Student: One leucine on the target, phosphoribosyl-ATP pyrophosphatase from Cutibacterium acnes, offers this nanobody both a greasy side chain and a backbone open to hydrogen bonding. Residues are numbered sequentially along each chain, not by an antibody scheme.

The target is: MSKTFEELFAELAIKSQTRPAGSGTVEELDRGVHAIGKKIVEEASEVWMAAEHEGNERLAEEICQEIYHLQVMMIKQGLSLDDVYKHL

The starting nanobody is: QVQLQESGGGLVQPGGSLRLSCAASGLTSSNMVLGWFRQAPGKEREFVAMILWGGSATDYADSVKGRFTISRDNGKNTVYLQMDSLKPEDTAVYYCAALESVTPGYRNPELYSSWGQGTQVTVSS

The predicted pose of the binder on its target:
């Protein structure tokens, strides 16, 4: 069973509060907006290259990574899902 | 419109168990949060537990972790709080609440927009 966007976001929100040891999410959150932003930009380029050259399975994997880092930014800044969804 | 009603409170001896129920209606989104809060006399409401309405993500206050379990009935819009190994310190009015969209602030009662009327839990010998 695959996670939905909403399930992943809830899990990241919980990690931000419970702060389990060894969590890459917590480490990225603690590094801050600049570091998170760099990951978002890096992953955007991977999505682009995957779409151009690497096929749809790889593209889907890169899109999932981009979604993850966007959600980490949302968590860092204290956004709810609806804060973003209202702009769709 | 979200409507919430708690039930299952009562008087129990230390070490005992209770199961609270929250009947919920008007939930429109899988990203909503159902939370339990409690308020003892003279104290502020404090976070107890939460569950994502459209999934299984949960969290607990440190003071109840390992003793309380939040769960949801898939066939009914009902959320439960199983309270085991109850202590006198658990004596409070317990409230069920709904947060319209999950956020890192889910432990903060001020972000919850819908509340039940509360159910009294008293742990006393």

How do they meet?

Tutor: Every structure and binding verdict here is computed from a modelled interface, not measured. That leucine is target Leu81, met by the binder's Asn31 in CDR1 and Ser101 and Val102 in CDR3. CDR2 lies along the target helix bearing Glu7, Ala10 and Ile14.

Student: In the binder, does changing asparagine 31 to glutamine and serine 101 to proline improve binding?

Tutor: No, a large regression is predicted. Originally, Asn31 hydrogen-bonds to target Asp82, and Ser101 to the backbone of target Leu81 and Asp82. The variant cannot be placed reliably. Proline lacks serine's hydroxyl and glutamine may overreach, so either could be responsible.

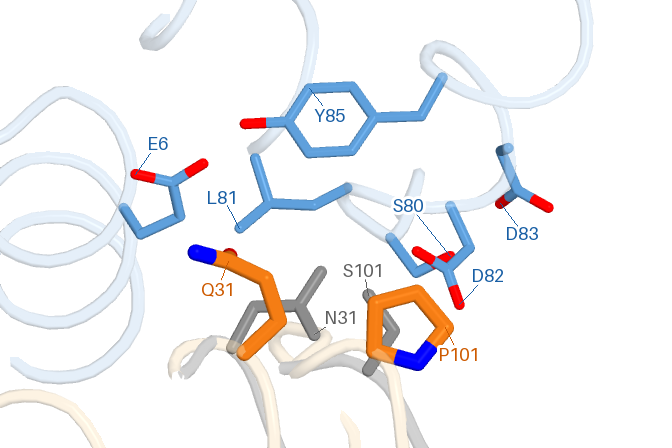
Asparagine 31 to glutamine and serine 101 to proline are overlaid on the earlier pose near target Leu81 and Asp82, with old side chains gray, new ones orange and target residues blue. These views use one predicted model apiece and draw its polar contacts as dashes; the text follows the consensus of the predictions, so the two can differ.

Student: Is proline 104 to isoleucine, with tyrosine 106 to lysine, harmful or helpful?

Tutor: Very harmful, the prediction suggests. In CDR3, Pro104 rests against target Ile75 and Gly78, while Tyr106 covers target Ala13, Ile14 and Gln17. No dependable arrangement emerges afterward, perhaps because the loop loses both rigidity and an aromatic cover for nonpolar surface.

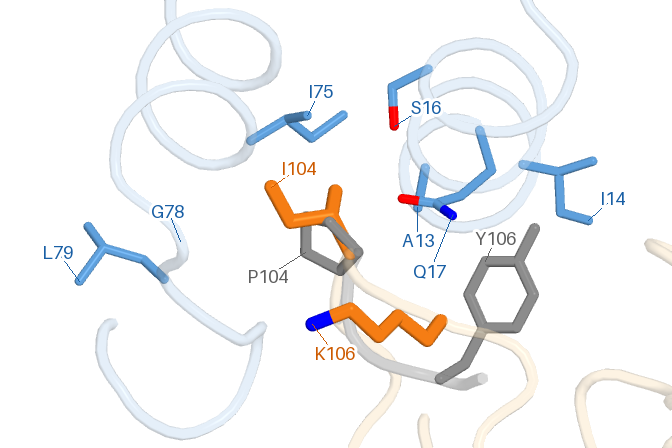
Proline 104 to isoleucine and tyrosine 106 to lysine appear near target Ile14, Gln17 and Ile75.

Student: Would you expect methionine 50 to isoleucine and glycine 55 to asparagine to help engagement?

Tutor: No, they are expected to hinder it. In CDR2, Met50 leans on target Ile14 and Gly55 grazes target Glu7. The variant's placement is uncertain, but methionine's reach or glycine's flexibility may matter.

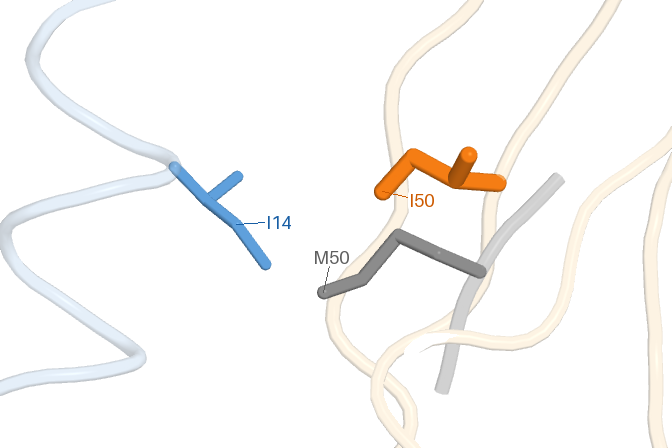
Methionine 50 to isoleucine is shown beside target Ile14.

Student: Does threonine 58 to phenylalanine raise, lower or preserve binding?

Tutor: It preserves predicted binding. Either residue at this CDR2 position only brushes target Ile14, so the ring seems to add no useful contact. The starting design remains the current lead.

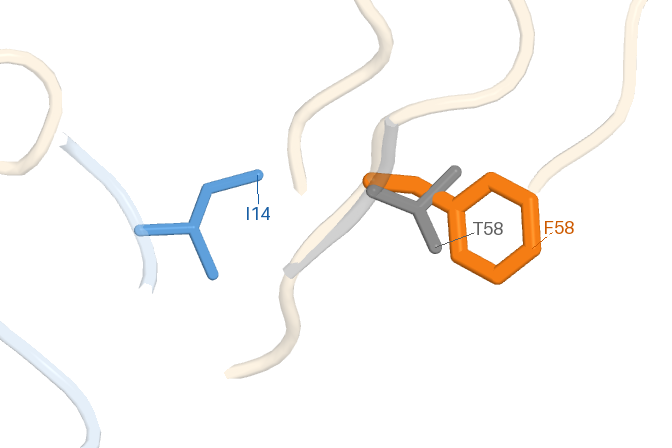
Threonine 58 to phenylalanine is shown beside target Ile14.

Student: With glutamate 100 to arginine and threonine 103 to serine, is binding tightened or loosened?

Tutor: Tightened, by the look of the prediction, and this variant becomes the current lead. In CDR3, residue 100 still skims target Asp82 and residue 103 still lies against target Ser80, so the contacts don't explain it. Replacing a negative charge with a positive one near an aspartate could help, but neither substitution is isolated.

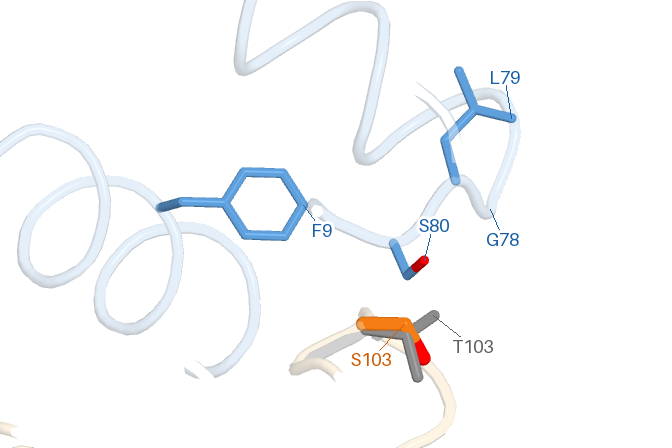
Threonine 103 to serine appears with target Gly78, Leu79 and Ser80.

Student: Is serine 30 to tyrosine an improvement?

Tutor: No, computed binding is neither better nor worse, and the substitution is not kept. Ser30 in CDR1 has only a glancing contact with target Glu6, and tyrosine finds no lasting partner.

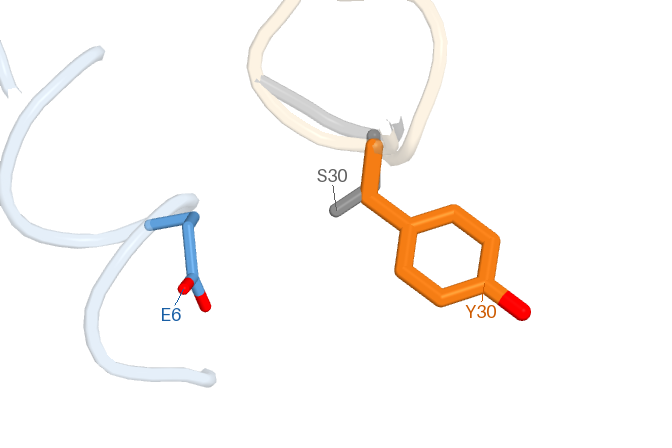
Serine 30 to tyrosine is shown near target Glu6.

Student: Is threonine 58 to alanine harmful or helpful?

Tutor: Helpful, according to the prediction, so it joins the current lead. Alanine still only brushes target Ile14, but binder Ser56 gains hydrogen bonds to target Glu7, and binder Ala57 settles against target Ala10. Removing a branched side chain may let the neighboring stretch of CDR2 fit the helix better.

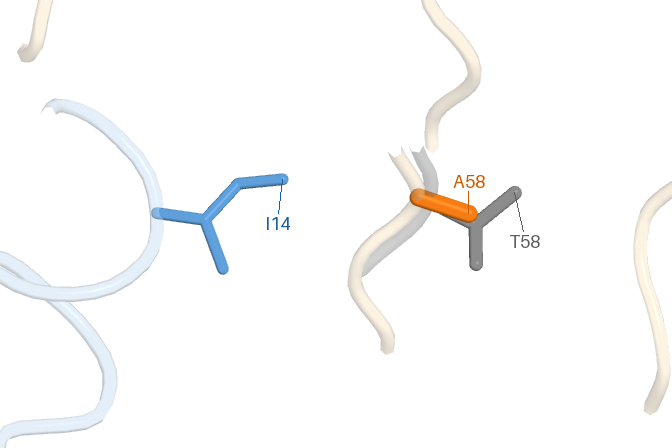
Threonine 58 to alanine is shown beside target Ile14.

Student: Should alanine 57 to phenylalanine and aspartate 59 to tyrosine help the binder engage?

Tutor: No, they are predicted to hinder it severely. Ala57 touches target Ala10 and makes a backbone hydrogen bond to target Glu7, while Asp59 meets target Ile14. The variant has no trustworthy docking, possibly because the rings crowd this close approach.

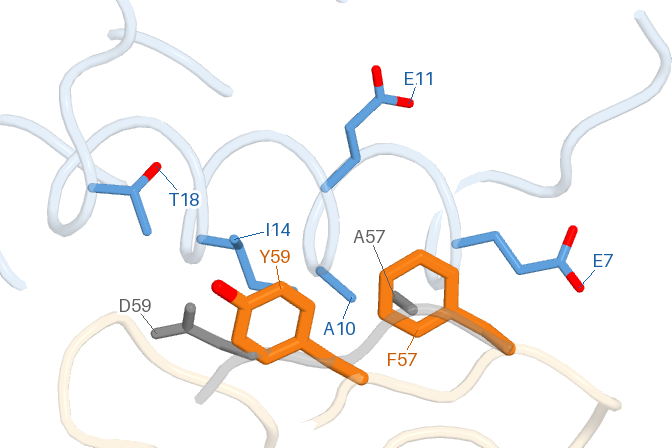
Alanine 57 to phenylalanine and aspartate 59 to tyrosine appear with target Glu7, Ala10 and Ile14.

Student: Do serine 56 to glycine and valine 102 to isoleucine raise, lower or preserve binding?

Tutor: They lower predicted binding. Ile102 keeps valine's contacts with target Phe9, Ala10 and Leu81 and adds Ala13. However, Gly56 loses serine's hydrogen bonds to target Glu7. Binder Asn31 also loses its bond to target Asp82, and binder Leu52 and Ala57 leave target Glu7 and Ala10, respectively. A loosened CDR2 may outweigh the added packing.

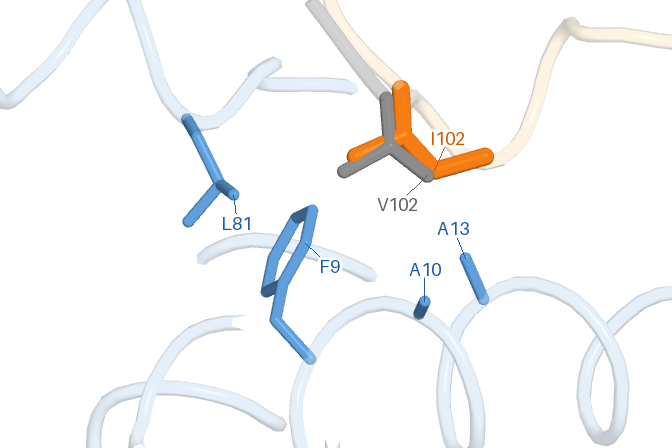
Valine 102 to isoleucine appears among target Phe9, Ala10, Ala13 and Leu81.

Student: With arginine 100 to phenylalanine and proline 104 to isoleucine, is binding tightened or loosened?

Tutor: Loosened, as modelled. Phe100 presses against target Asp82 and Ile104 adds target Ala13, but proline's backbone hydrogen bond to target Gln17 disappears. Extra contact may not repay a reshaped loop or a greasy ring beside a charge.

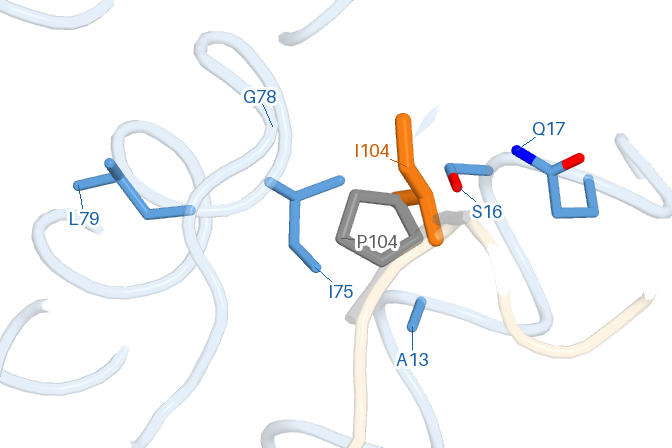
Proline 104 to isoleucine appears with target Ala13, Gln17, Ile75 and Gly78.

Student: Does asparagine 31 to histidine, with alanine 57 to tyrosine, represent an improvement?

Tutor: No, a predicted regression. His31 keeps the hydrogen bond to target Asp82 and adds target Tyr85. Tyr57 lies against target Glu7 and Glu11, giving up alanine's backbone bond and its contact with target Ala10. Binder Ser56 and Leu52 both lose target Glu7, suggesting that the ring displaces CDR2.

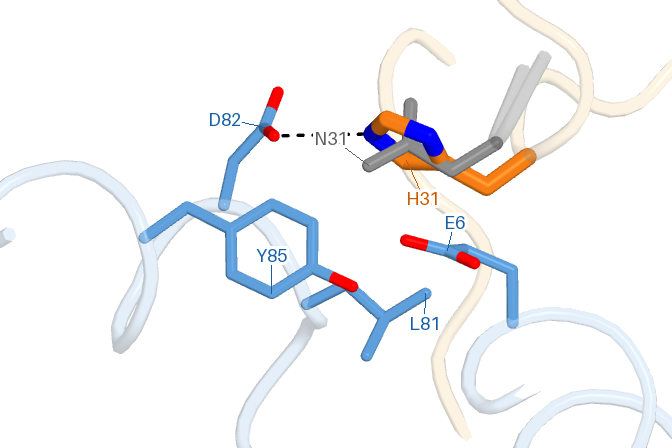
Asparagine 31 to histidine appears with target Glu6, Leu81, Asp82 and Tyr85.

Student: Is serine 101 to histidine harmful or helpful?

Tutor: Very harmful, in the prediction. Serine's hydrogen bonds to the backbone of target Leu81 and Asp82 give way to a complex with no settled arrangement. This substitution stands alone, so it points to the position itself: a small hydroxyl probably fits where a ring cannot.

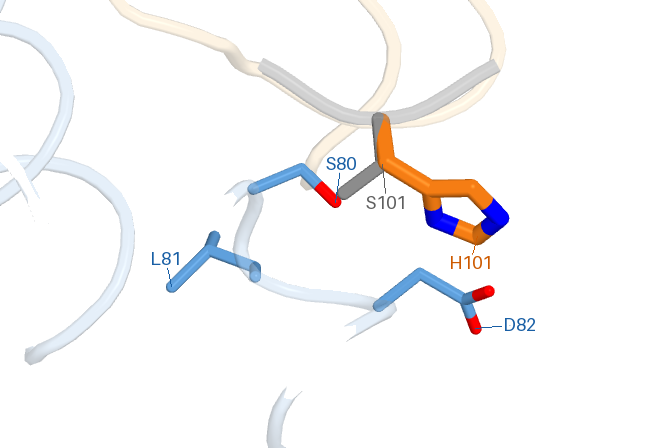
Serine 101 to histidine appears beside target Ser80, Leu81 and Asp82.

Student: Would asparagine 31 to valine and valine 102 to tryptophan help engagement?

Tutor: No, they are expected to hinder it greatly, and the variant's position is unresolved. Valine's side chain cannot replace the Asn31 hydrogen bond to target Asp82. Tryptophan may also overfill the space Val102 occupies among target Phe9, Ala10 and Leu81.

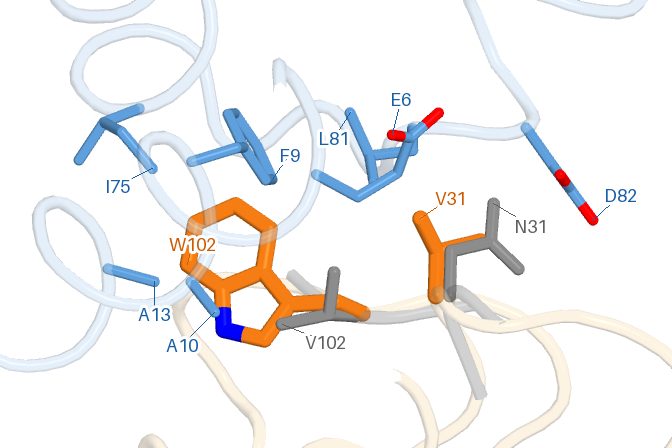
Valine 102 to tryptophan and asparagine 31 to valine are overlaid on the earlier pose near target Phe9, Leu81 and Asp82.

Student: What do alanine 57 to tyrosine and aspartate 59 to serine do to binding?

Tutor: They lower it sharply, as computed. Ser59 still meets target Ile14, but Tyr57 again trades target Ala10 for Glu11. Binder residues 56 and 57 lose their hydrogen bonds to target Glu7, and binder Tyr106 leaves target Ala13. The repeated pattern casts suspicion on bulk at 57 without isolating it.

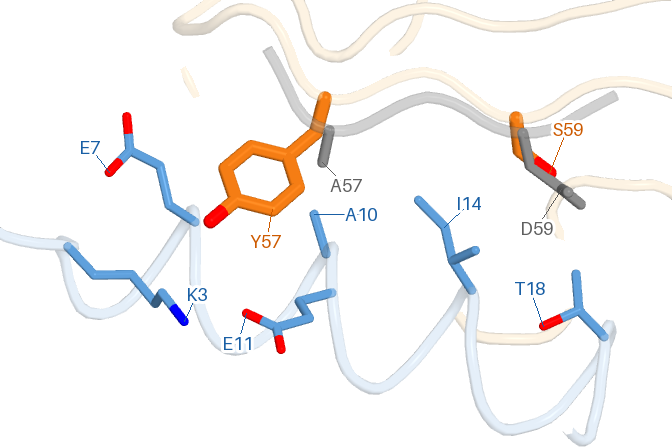
Alanine 57 to tyrosine and aspartate 59 to serine appear with target Glu7, Glu11 and Ile14.

Student: With leucine 52 to histidine and tyrosine 106 to tryptophan, is binding tightened or loosened?

Tutor: Greatly loosened, the prediction says. Leu52 sits against target Glu7 and Ala10, with Tyr106 farther along that helix, and the variant finds no convincing fit. Histidine may be too polar for its spot, or tryptophan too broad.

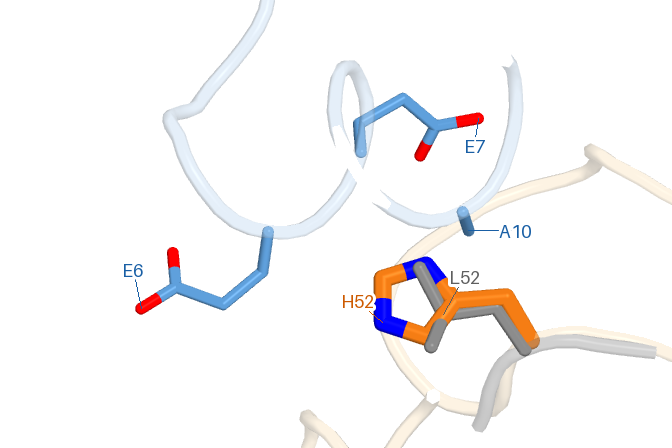
Leucine 52 to histidine is overlaid on the earlier pose near target Glu6, Glu7 and Ala10.

Student: Does tryptophan 53 to leucine improve binding?

Tutor: No, predicted binding is about the same, so the current lead stands. Neither residue at this CDR2 position holds onto the target. Binder Met50 loses target Ile14 and binder Ser56 loses its bonds to target Glu7, so the contacts don't explain the even result.

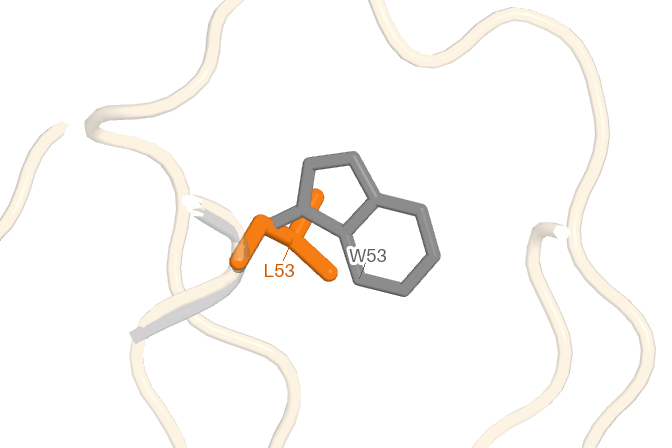
Tryptophan 53 to leucine is shown with no target residue close enough to draw.

Student: Is leucine 52 to phenylalanine, with valine 102 to isoleucine, harmful or helpful?

Tutor: Helpful, as predicted, and both enter the current lead. Phe52 keeps target Ala10 and exchanges Glu7 for Glu6. Ile102 adds target Ala13 while retaining the backbone-to-backbone hydrogen bond with target Leu81. Fuller nonpolar packing seems to outweigh losing binder Ser56's bonds to target Glu7 and binder Ala57's firm contact with target Ala10. Ile102 also appears in a losing variant, so credit belongs to the pair.

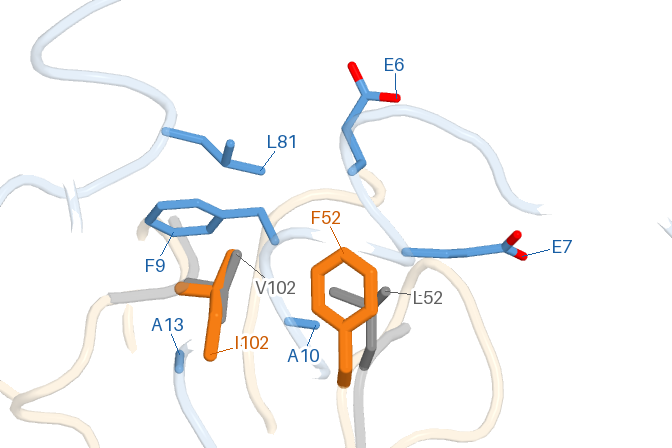
Valine 102 to isoleucine and leucine 52 to phenylalanine appear with target Glu6, Ala10, Ala13 and Leu81.

Student: Would you expect alanine 57 to phenylalanine and serine 101 to lysine to help?

Tutor: No, predicted engagement is far worse. Ala57 now only skims target Ala10 and Ile14, while Ser101 still bonds to the target backbone. The variant cannot be positioned with confidence. Losing that hydroxyl is a plausible cause, though the ring may contribute.

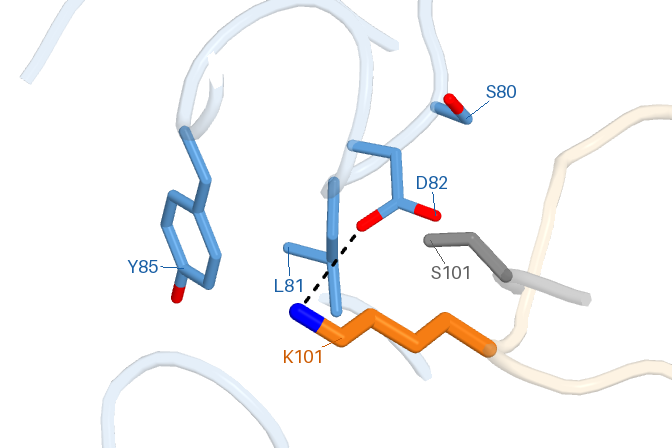
Serine 101 to lysine appears near target Ser80, Leu81, Asp82 and Tyr85.

Student: Do arginine 100 to serine and serine 101 to lysine raise, lower or preserve binding?

Tutor: They lower computed binding. Ser100 loses arginine's faint touch on target Asp82, and Lys101 lies against target Ser80 without serine's bonds to the backbone. Binder Ile102 lets go of target Leu81, and binder Ser103 of target Ser80. Binder Ser56 and Ala57 gain backbone bonds to target Glu7, and binder Pro104 reaches target Ala13, but these apparently cannot compensate.

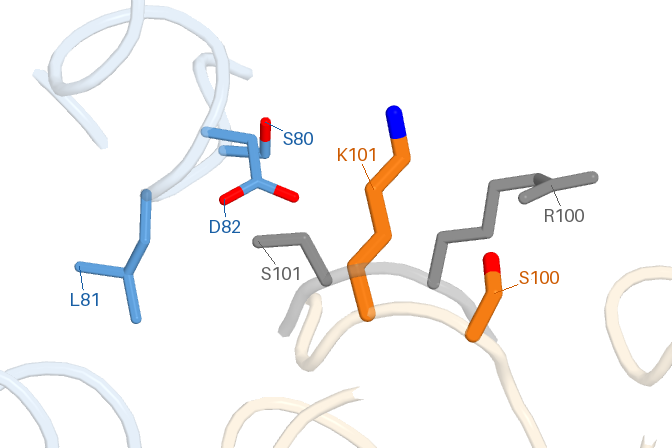
Serine 101 to lysine and arginine 100 to serine appear beside target Ser80, Leu81 and Asp82.

Student: Which design comes out best overall?

Tutor: The one carrying leucine 52 to phenylalanine, threonine 58 to alanine, glutamate 100 to arginine, valine 102 to isoleucine and threonine 103 to serine. It is predicted to bind far better than the start, with a confidently modelled interface.

Its sequence is: QVQLQESGGGLVQPGGSLRLSCAASGLTSSNMVLGWFRQAPGKEREFVAMIFWGGSAADYADSVKGRFTISRDNGKNTVYLQMDSLKPEDTAVYYCAALRSISPGYRNPELYSSWGQGTQVTVSS

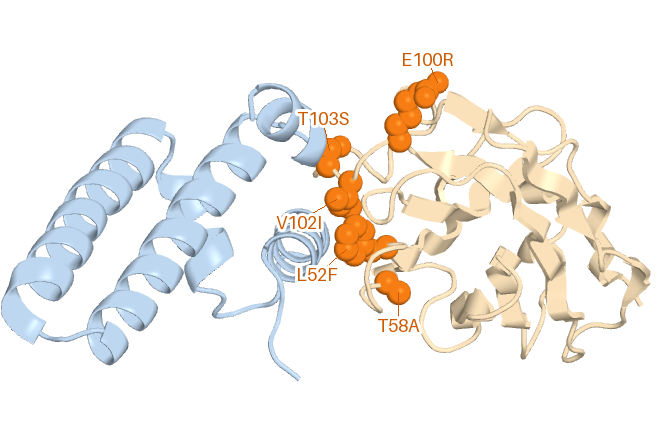
The whole final complex shows the target in pale blue and the binder in pale orange, with side chains that differ from the start as orange spheres.

Student: So what does this target want from a binder?

Tutor: The predictions favor a CDR3 fastened to the target backbone at Leu81 and Asp82. In the binder, that means a small hydrogen-bonding serine at 101 and a medium aliphatic residue at 102, facing target Phe9, Ala10, Ala13 and Leu81. Along the target helix, they favor alanine at binder position 58, which seems to act through its neighbors.

Paired substitutions give less certain support to a hydrogen-bond donor at binder position 31, phenylalanine at 52, arginine at 100 with serine at 103, and keeping Met50, Asp59, Pro104 and Tyr106. Aromatic rings at 30 and 58 bring no predicted gain. The predictions argue against bulk at 57, tryptophan at 102 and, most clearly, replacing Ser101, even when new contacts appear elsewhere.